# Editing a minibinder against a bacterial stress protein

Target, a bacterial stress protein: MAMQLSKGERFNISQEAPGIKKMAIALGWQVTEAGQSYEIDVSAFMLGADGKIPNDQYFIFYNNLQSFDSSVLQTIPEKNNPNQENKTIYGIILQRVNPEIEEITFVVTIHEADKINANFSNIKNAFIKISDLDTKSELVRYELKENFSRETAVEFGRLYRKNGEWRFQAVGAGYQAGLQSFVDKYCS

Starting minibinder: MRLFREYKNEEEMKERIKNSQKQFFQLLGEPDITDEEIEELVDLYLEIVKKKNERYLEEWLKQ

A model of the two together, with the target as the first chain:
């Protein structure tokens, strides 16, 4: 009985799933025929109070599949397959998340989008969902309904803590940007 | 921060990734995956990563 969120809405994970210890966060999408050549980068940035990663091992992406505190792990990236749903899954062990981390934001970017004239119009049925790994229950889902006709990157959602409780916000913010732009924003 | 990494010790990189993926499959409740299956996944991953690193390195060198 998963909660469906609209853009901007928040969900209190700790209240809705008391005692949750481990979660899976899946980002999924399909591509059109024109988009099958796209290289999709899925990234997670674990941010402290200053809105920055504490060090480069709190940036989880194709070249770093595990966070410094061993709280967040990512599946090995795969090439897009237009005949199926494509996914990247993060596993999170909540009690391992370093106390200085206040937020984990999830971003999807198209590699070299400007060179191949790529954008999110060729990415469809995109979503981010959170499940309890112990019960296997889906807790909350946000499906991207916006028309991202010129955008080359989308910040899907953010996991954050407030008053000792974990919460999720559907973000759905589109950008004409690449992965380096988010690195410049969060890693400097 | 650079989006690519130099492969100065590929064996160490491969072992780190193998250990991370073993932990992840245990987290997912799939402990039956064999070391040989993980090795195959990691080998495929290394091909992908090397190609991406080369492309990001090329972009950086043009600046």
């Amino acid at each position: 009985m998963a909660m469906q969120l609209s853009k901007g809405e928040r969900f209190n994970i700790s209240q809705e799933a008391p005692g949750i210890k481990k979660m899976a966060i899946a980002l999924g999408w399909q591509v059109t025929e024109a988009g099958q050549s796209y290289e999709i980068d899925v990234s997670a940035f674990m941010l402290g109070a200053d809105g920055k990663i504490p060090n480069d091992q709190y940036f989880i992406f194709y070249n770093n599949l595990q966070s410094f505190d061993s709280s967040v792990l990512q599946t090995i990236p795969e090439k897009n397959n237009p005949n199926q749903e494509n996914k990247t899954i993060y596993g999170i062990i909540l009690q391992r998340v370093n106390p200085e981390i206040e937020e984990i934001t999830f971003v999807v970017t198209i590699h070299e989008a400007d060179k191949i004239n790529a954008n999110f119009s060729n990415i469809k049925n995109a979503f981010i969902k959170i499940s309890d790994l112990d019960t296997k229950s889906e807790l909350v889902r946000y499906e991207l309904k916006e028309n991202f006709s010129r955008e080359t990157a989308v910040e899907f959602g953010r996991l954050y803590r407030k008053n000792g409780e974990w919460r999720f916000q559907a973000v759905g913010a589109g950008y004409q940007a690449g992965l380096q732009s988010f690195v410049d924003k969060y890693c400097s | 921060m650079r989006l690519f990494r130099e492969y100065k010790n590929e064996e160490e990189m491969k072992e780190r990734i193998k250990n991370s993926q073993k932990q992840f499959f245990q987290l997912l409740g799939e402990p039956d995956i064999t070391d040989e299956e993980i090795e195959e996944l990691v080998d495929l991953y290394l091909e992908i990563v090397k190609k991406k690193n080369e492309r990001y390195l090329e972009e950086w060198l043009k600046q």

All structures and binding effects described here were computed, and none was measured.

## Round 1

Isoleucine in place of the binder's Met1 left predicted binding about the same, so the starting design remained the template. Met1, in the N-terminal loop, had lain against the target's Asp56, Phe59, Val183 and Cys187. Isoleucine kept that packing and reached the target's Ile53, but lost a backbone hydrogen bond to Gln180. This largely greasy patch apparently accepted either hydrophobic side chain.

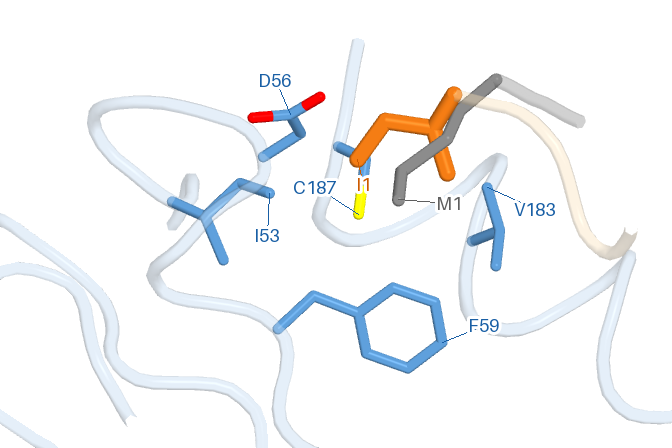
Isoleucine (new side chain, orange) in place of Met1 (old, gray), with the target's Ile53, Phe59, Val183 and Cys187 in blue. Each close-up shows one of several predicted models, with close polar atoms joined by dashes; the text follows the consensus of the predictions, so the two can differ.

## Round 2

Leucine in place of Glu59, in the binder's second helix, was predicted to impair binding. Glu59 had sat against the target's Glu112, so removing a like charge might have seemed helpful. The variant could not be placed reliably on the target, and the old contacts did not explain the loss.

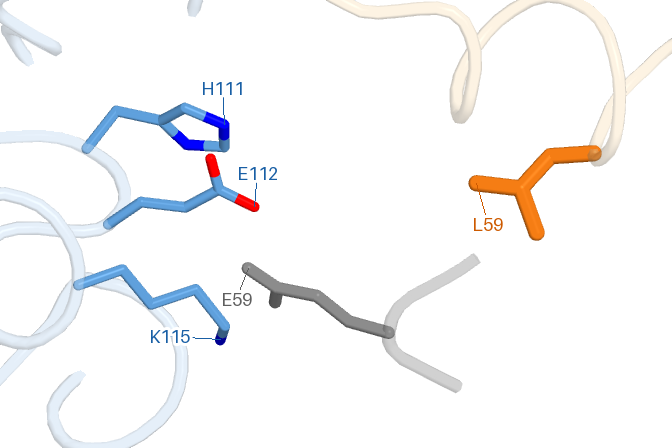
Leucine in place of Glu59, overlaid on the template's pose near the target's His111, Glu112 and Lys115.

## Round 3

Asparagine in place of Leu3, valine in place of Ile17 and phenylalanine in place of Leu27 together scored below the template. Leu3 had packed against the target's Phe59, Leu179, Gln180 and Val183, and Leu27, in the first helix, against Lys22, Gly91, Ile93 and Leu133. Ile17 only grazed the target. Lost hydrophobic contact at position 3 or crowding at 27 was plausible, but no dependable pose emerged.

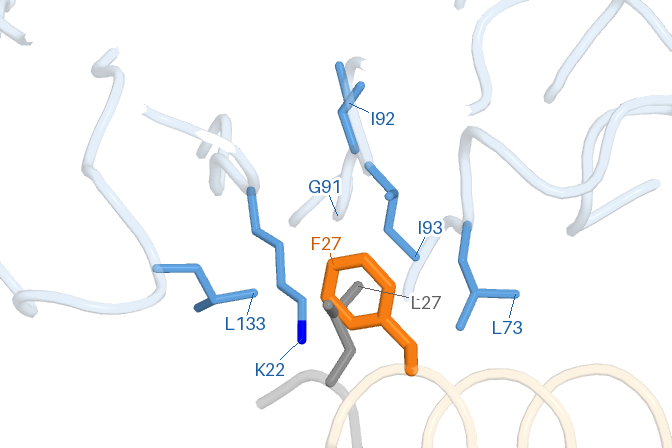
Phenylalanine in place of Leu27, near the target's Lys22, Gly91, Ile93 and Leu133.

## Round 4

Isoleucine in place of Asn53, glutamate in place of Arg55 and lysine in place of Glu59 scored about level with the template, which was kept. The binder's Asn53 had hydrogen-bonded to the target's Tyr62 and Asn63, and Arg55 had formed salt bridges with the target's Glu39 and Glu112. The opposing charge reversals may have offset each other beside this acidic surface, though the pose was too uncertain to tell.

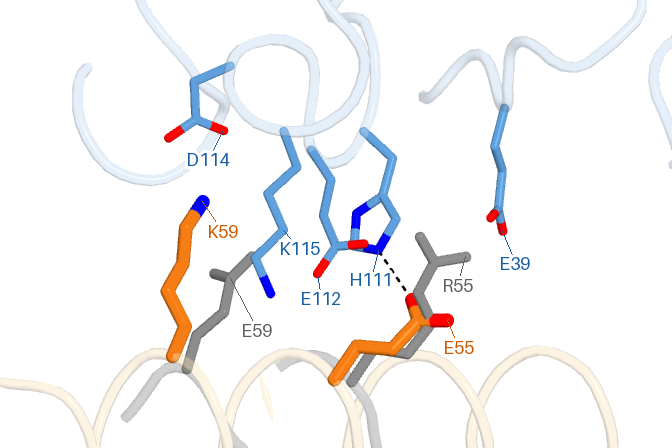
Glutamate in place of Arg55 and lysine in place of Glu59, near the target's Glu39, Glu112 and Lys115.

## Round 5

Arginine in place of Met13, proline in place of Leu28 and threonine in place of Val42 were computed to be unfavorable as a set. The original residues had only brushed the target's Asn63, Leu133 and Ile76, respectively, and the variant had no trustworthy pose. The cost may have lain in the binder's own fold, since proline disrupts helices and the other edits made nonpolar positions more polar.

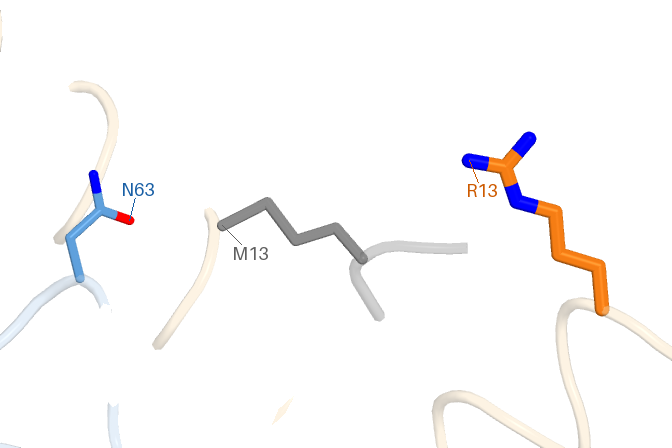
Arginine in place of Met13, overlaid on the template's pose beside the target's Asn63.

## Round 6

On its own, isoleucine in place of Asn53 made little difference to predicted binding and was not retained. It gave up the hydrogen bonds to the target's Tyr62 and Asn63, keeping only a glancing contact with the latter. Elsewhere, the binder's Arg5 gained a hydrogen bond to Asn64, while its Tyr56 lost one to Asp41. The bonds from Asn53 thus seemed dispensable, or readily compensated.

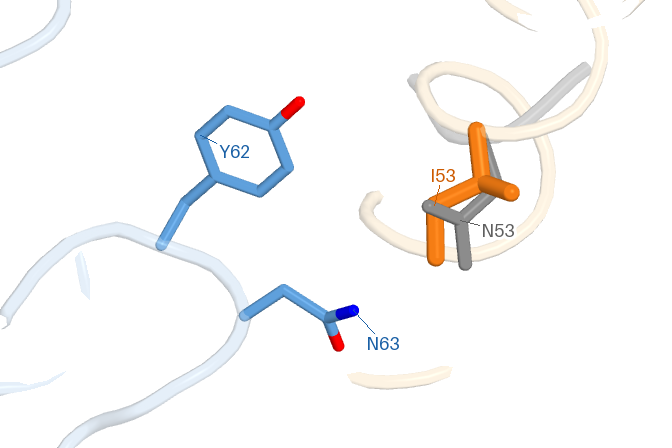
Isoleucine in place of Asn53, beside the target's Tyr62 and Asn63.

## Round 7

A variant with lysine in place of Leu27 and aspartate in place of both Leu41 and Tyr45 was predicted to impair binding. Tyr45, in the second helix, had hydrogen-bonded to the backbone of the target's Tyr62 and packed against Tyr62, Leu65, Ile76 and Pro77. Leu41 had just reached Ile76. No reliable pose was found, but all three edits put charges where nonpolar contacts had been, a likely desolvation cost.

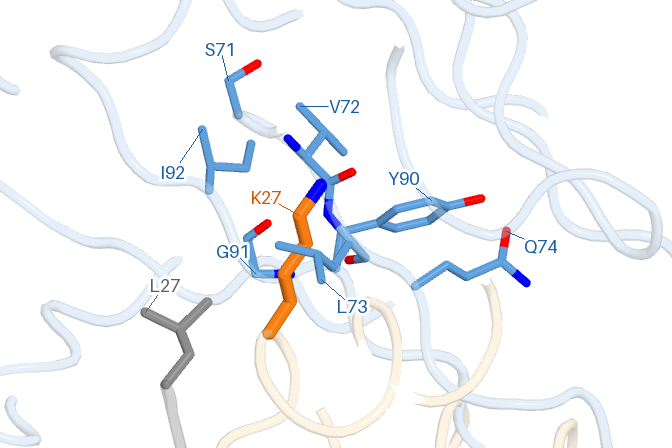
Lysine in place of Leu27, overlaid on the template's pose near the target's Leu73, Gly91 and Ile92.

## Round 8

Isoleucine in place of Met1, phenylalanine in place of Asn53 and tyrosine in place of Glu59 scored below the template. The first edit had been neutral alone, which cast suspicion on the aromatic pair. Those rings may have fitted poorly by the target's Tyr62, Asn63 and Glu112, but the variant's placement was unresolved and neither could be singled out.

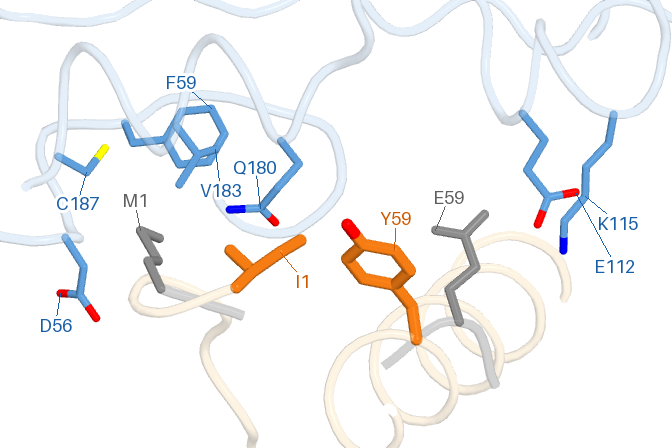
Isoleucine in place of Met1 and tyrosine in place of Glu59, with the target's Phe59, Val183, Glu112 and Lys115.

## Round 9

The combination of histidine in place of Ser20, glutamine in place of Leu27 and valine in place of Ile48 was computed to be unfavorable. Ser20 had hydrogen-bonded to the target's Gln66, whereas Ile48 scarcely met Pro77. Histidine may have been too bulky for serine's spot, or glutamine too polar for the target's Ile93 and Leu133. The uncertain pose left both possibilities open.

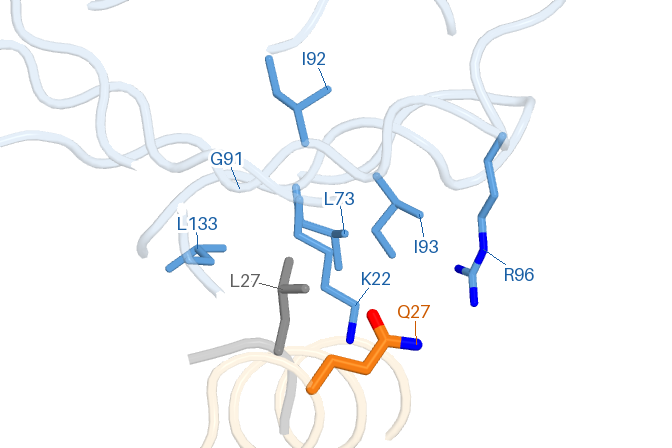
Glutamine in place of Leu27, overlaid on the template's pose near the target's Lys22, Ile93 and Leu133.

## Round 10

Lysine in place of Met1 was predicted to impair binding, and gave no dependable pose. Since isoleucine had been tolerated here, the likely problem was a charge against the target's Phe59, Val183 and Cys187. The nearby Asp56 apparently offered too little compensation.

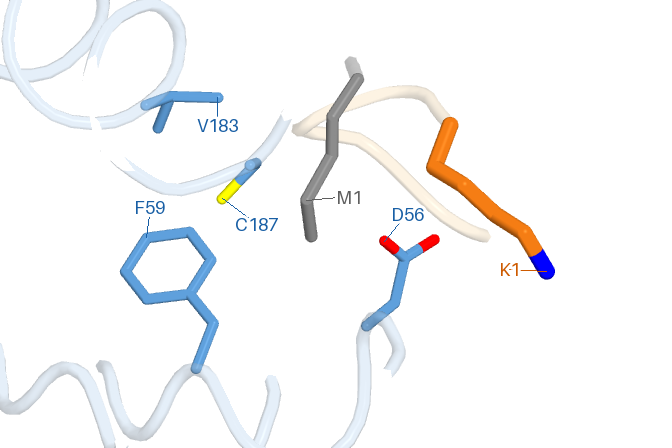
Lysine in place of Met1, near the target's Asp56, Phe59, Val183 and Cys187.

## Round 11

With lysine in place of Val49, the binder scored roughly even with the template and did not displace it. Val49, in the second helix, had rested on the target's Tyr62. Lysine's aliphatic stem might do likewise while its charge reached solvent, although the model could not position this variant with confidence.

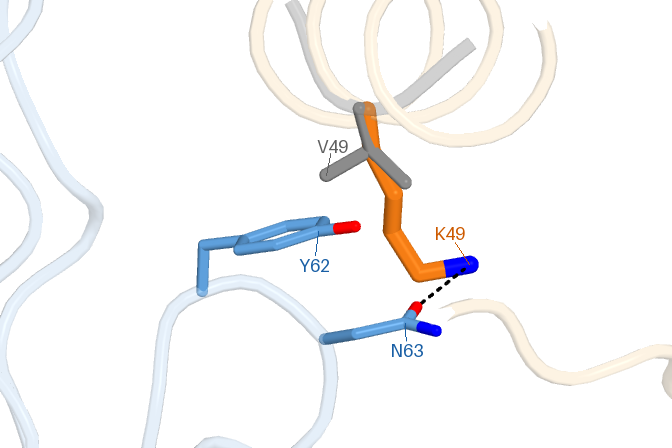
Lysine in place of Val49, beside the target's Tyr62 and Asn63.

## Round 12

Phenylalanine in place of Leu41, glutamine in place of Arg55 and phenylalanine in place of Tyr56 together scored below the template. Tyr56 had packed against the target's Tyr62 and His111 and hydrogen-bonded to Asp41 and His111. Losing its hydroxyl along with the salt bridges of Arg55 could have weakened this polar end of the interface. Without a settled pose, added bulk at position 41 remained another candidate.

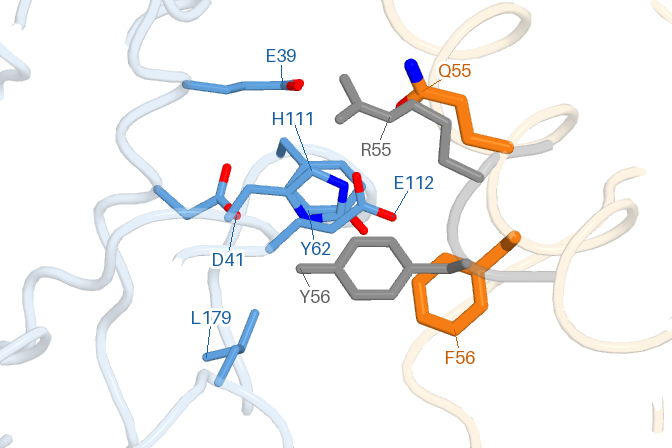
Phenylalanine in place of Tyr56 and glutamine in place of Arg55, near the target's Glu39, Asp41, His111 and Glu112.

## Round 13

Tryptophan in place of Leu3, lysine in place of Phe4 and glutamine in place of Tyr45 were jointly computed to be unfavorable. Phe4 had made only slight contact with the target's Tyr62 and Asn63, but the other two were well embedded. Tryptophan may have overfilled the space by Phe59 and Leu179, and glutamine lacked tyrosine's broad packing face. No reliable pose was available to test either idea.

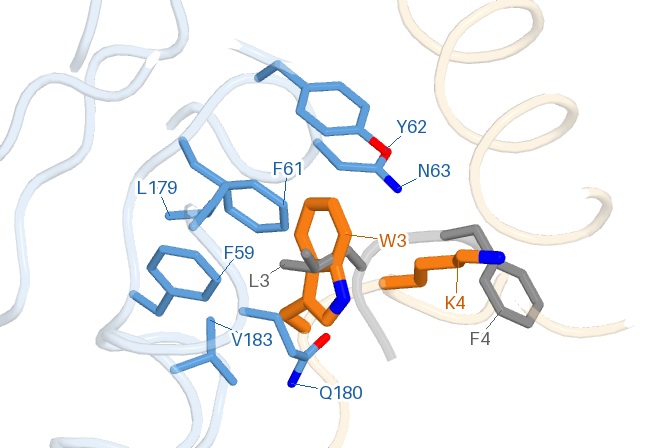
Tryptophan in place of Leu3 and lysine in place of Phe4, overlaid on the template's pose near the target's Phe59, Tyr62 and Leu179.

## Round 14

Methionine in place of Tyr45 was by itself predicted to impair binding, with the pose again uncertain. Hydrophobicity alone was apparently not enough. Like aspartate and glutamine before it, methionine lacked both the ring that lay against the target's Leu65, Ile76 and Pro77 and the hydroxyl suited to the backbone of Tyr62.

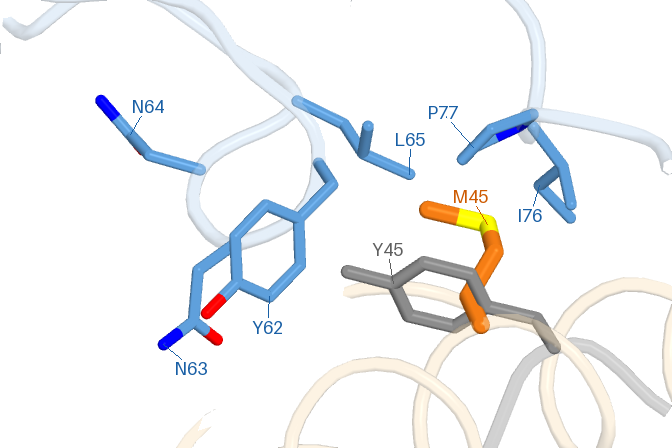
Methionine in place of Tyr45, overlaid on the template's pose among the target's Tyr62, Leu65, Ile76 and Pro77.

## Round 15

Phenylalanine in place of Arg16, leucine in place of Gln23 and glutamine in place of Leu41 were predicted to improve binding, and this variant became the template. Arg16, in the first helix, had made no stable contact, whereas phenylalanine packed against the target's Gln66. Leu23 kept the contact with Leu73, probably a better match for a nonpolar side chain, and Gln41 still only skimmed Ile76.

The binder's N-terminal contacts also shifted. Arg5 gained hydrogen bonds to the target's Gln57 and Asn64, while Met1 lost its packing on Asp56, Phe59 and Val183. The gain could not be assigned to any one edit.

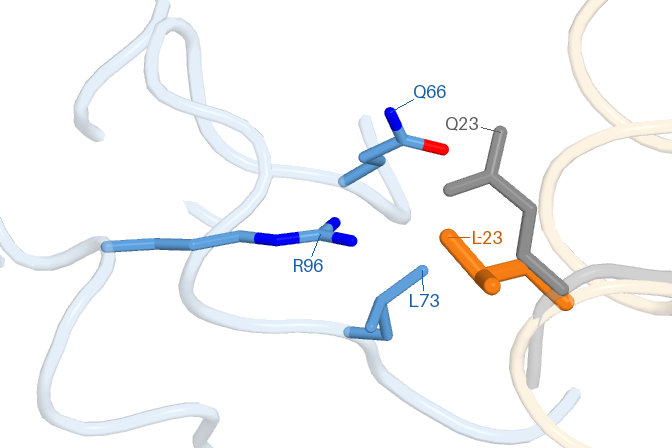
Leucine in place of Gln23, with the target's Gln66, Leu73 and Arg96.

## Round 16

Arginine in place of Gln21, tyrosine in place of Leu27 and lysine in place of Ile48 scored far below the new template. Gln21 had hydrogen-bonded to the backbone of the target's Gln74 and Ile76, Leu27 had packed against Lys22 and Ile93, and Ile48 had been peripheral. No credible pose resulted, but arginine probably could not reproduce the amide's bonding geometry, and tyrosine may have crowded leucine's site.

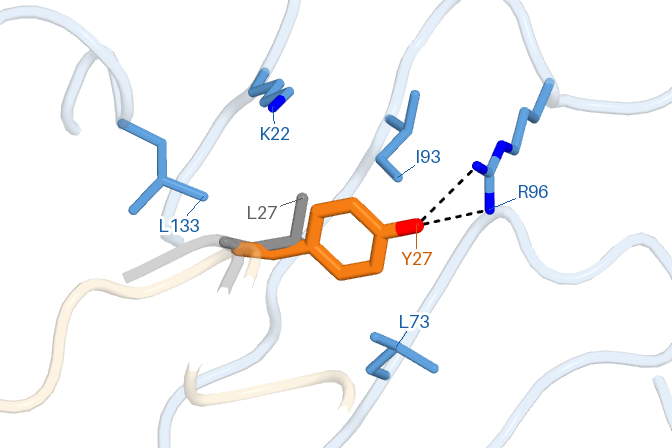
Tyrosine in place of Leu27, near the target's Lys22, Leu73, Ile93 and Leu133.

## Round 17

Glutamine in place of Arg5 was computed to be unfavorable. In the template, this loop arginine had packed against the target's Gln57 and hydrogen-bonded to both Gln57 and Asn64. The shorter glutamine perhaps could not span them, though its own placement was uncertain.

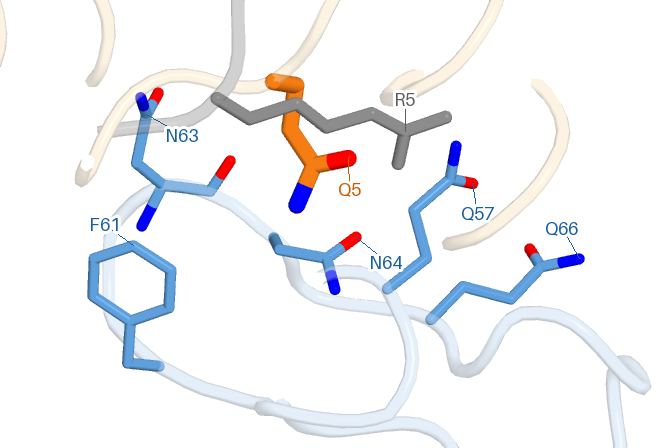
Glutamine in place of Arg5, overlaid on the template's pose near the target's Gln57, Asn63 and Asn64.

## Round 18

Alanine in place of the binder's Glu39 was predicted to improve binding by a large margin, and was carried forward. Neither side chain at this second-helix position made steady contact with the target. Elsewhere, Met1 gained packing on the target's Phe61, Leu179 and Val183, while the binder's Phe24 lost contact with Tyr90. The effect was presumably indirect, perhaps through alanine's helix propensity or the removal of a negative charge, and local contacts did not explain it.

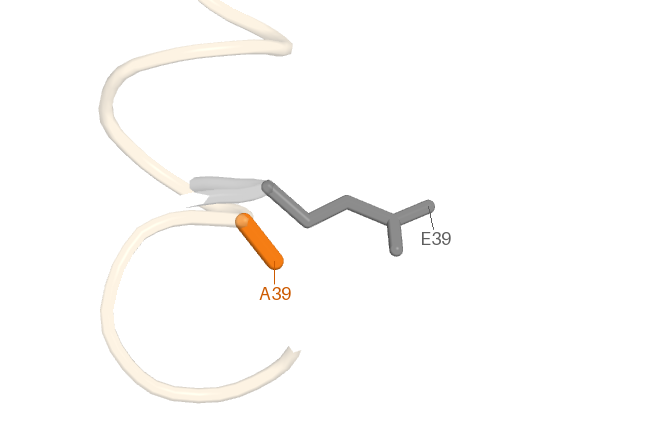
Alanine in place of the binder's Glu39, with no target residue close enough to be drawn.

## The final design

The best design carried phenylalanine in place of Arg16, leucine in place of Gln23, alanine in place of Glu39 and glutamine in place of Leu41. It scored far above the start, with a confidently predicted interface.

Final sequence: MRLFREYKNEEEMKEFIKNSQKLFFQLLGEPDITDEEIAEQVDLYLEIVKKKNERYLEEWLKQ

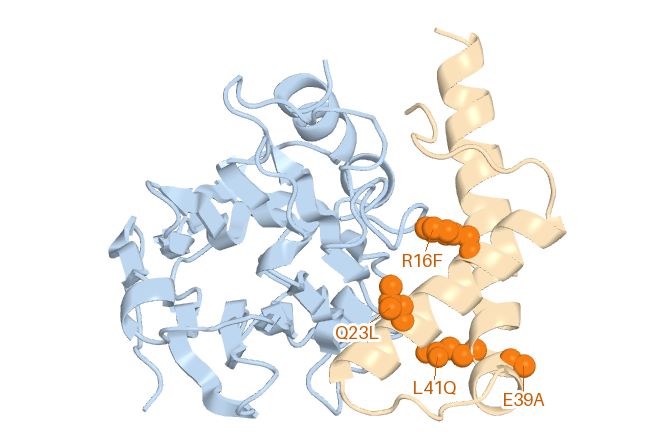
The final complex, with the target pale blue, the binder pale orange and the side chains that differ from the start as orange spheres.

## What the target wants from a binder

The predictions favored hydrophobic side chains over the target's Phe59, Phe61, Leu179 and Val183. In the final model the binder's Met1 and Phe4 covered this patch, with Leu3 contributing a backbone hydrogen bond to Asn63. Beside them, Arg5 supplied a long hydrogen-bond donor for Gln57 and Asn64.

Along the first helix, the favored design placed nonpolar Leu23, Phe24 and Leu27 on the target's strands around Leu73, Ile89 and Ile93. Phe16 and Ser20 met Gln66, and the amide of Gln21 bonded to the target's backbone. Every variant replacing Leu27 scored lower, although each carried other edits too.

On the second helix, the predictions favored tyrosine at 45, offering both a ring and a hydroxyl to the target's Tyr62 region. Lys52 and Arg55 complemented the target's Glu39, Asp41 and Glu112, and Tyr56 engaged His111. Positions 49 and 53 appeared more permissive, and alanine was preferred to glutamate at the binder's position 39, away from the interface.

The clearest things to avoid, each computed to be unfavorable alone, were lysine at position 1, glutamine at 5, methionine at 45 and leucine at 59.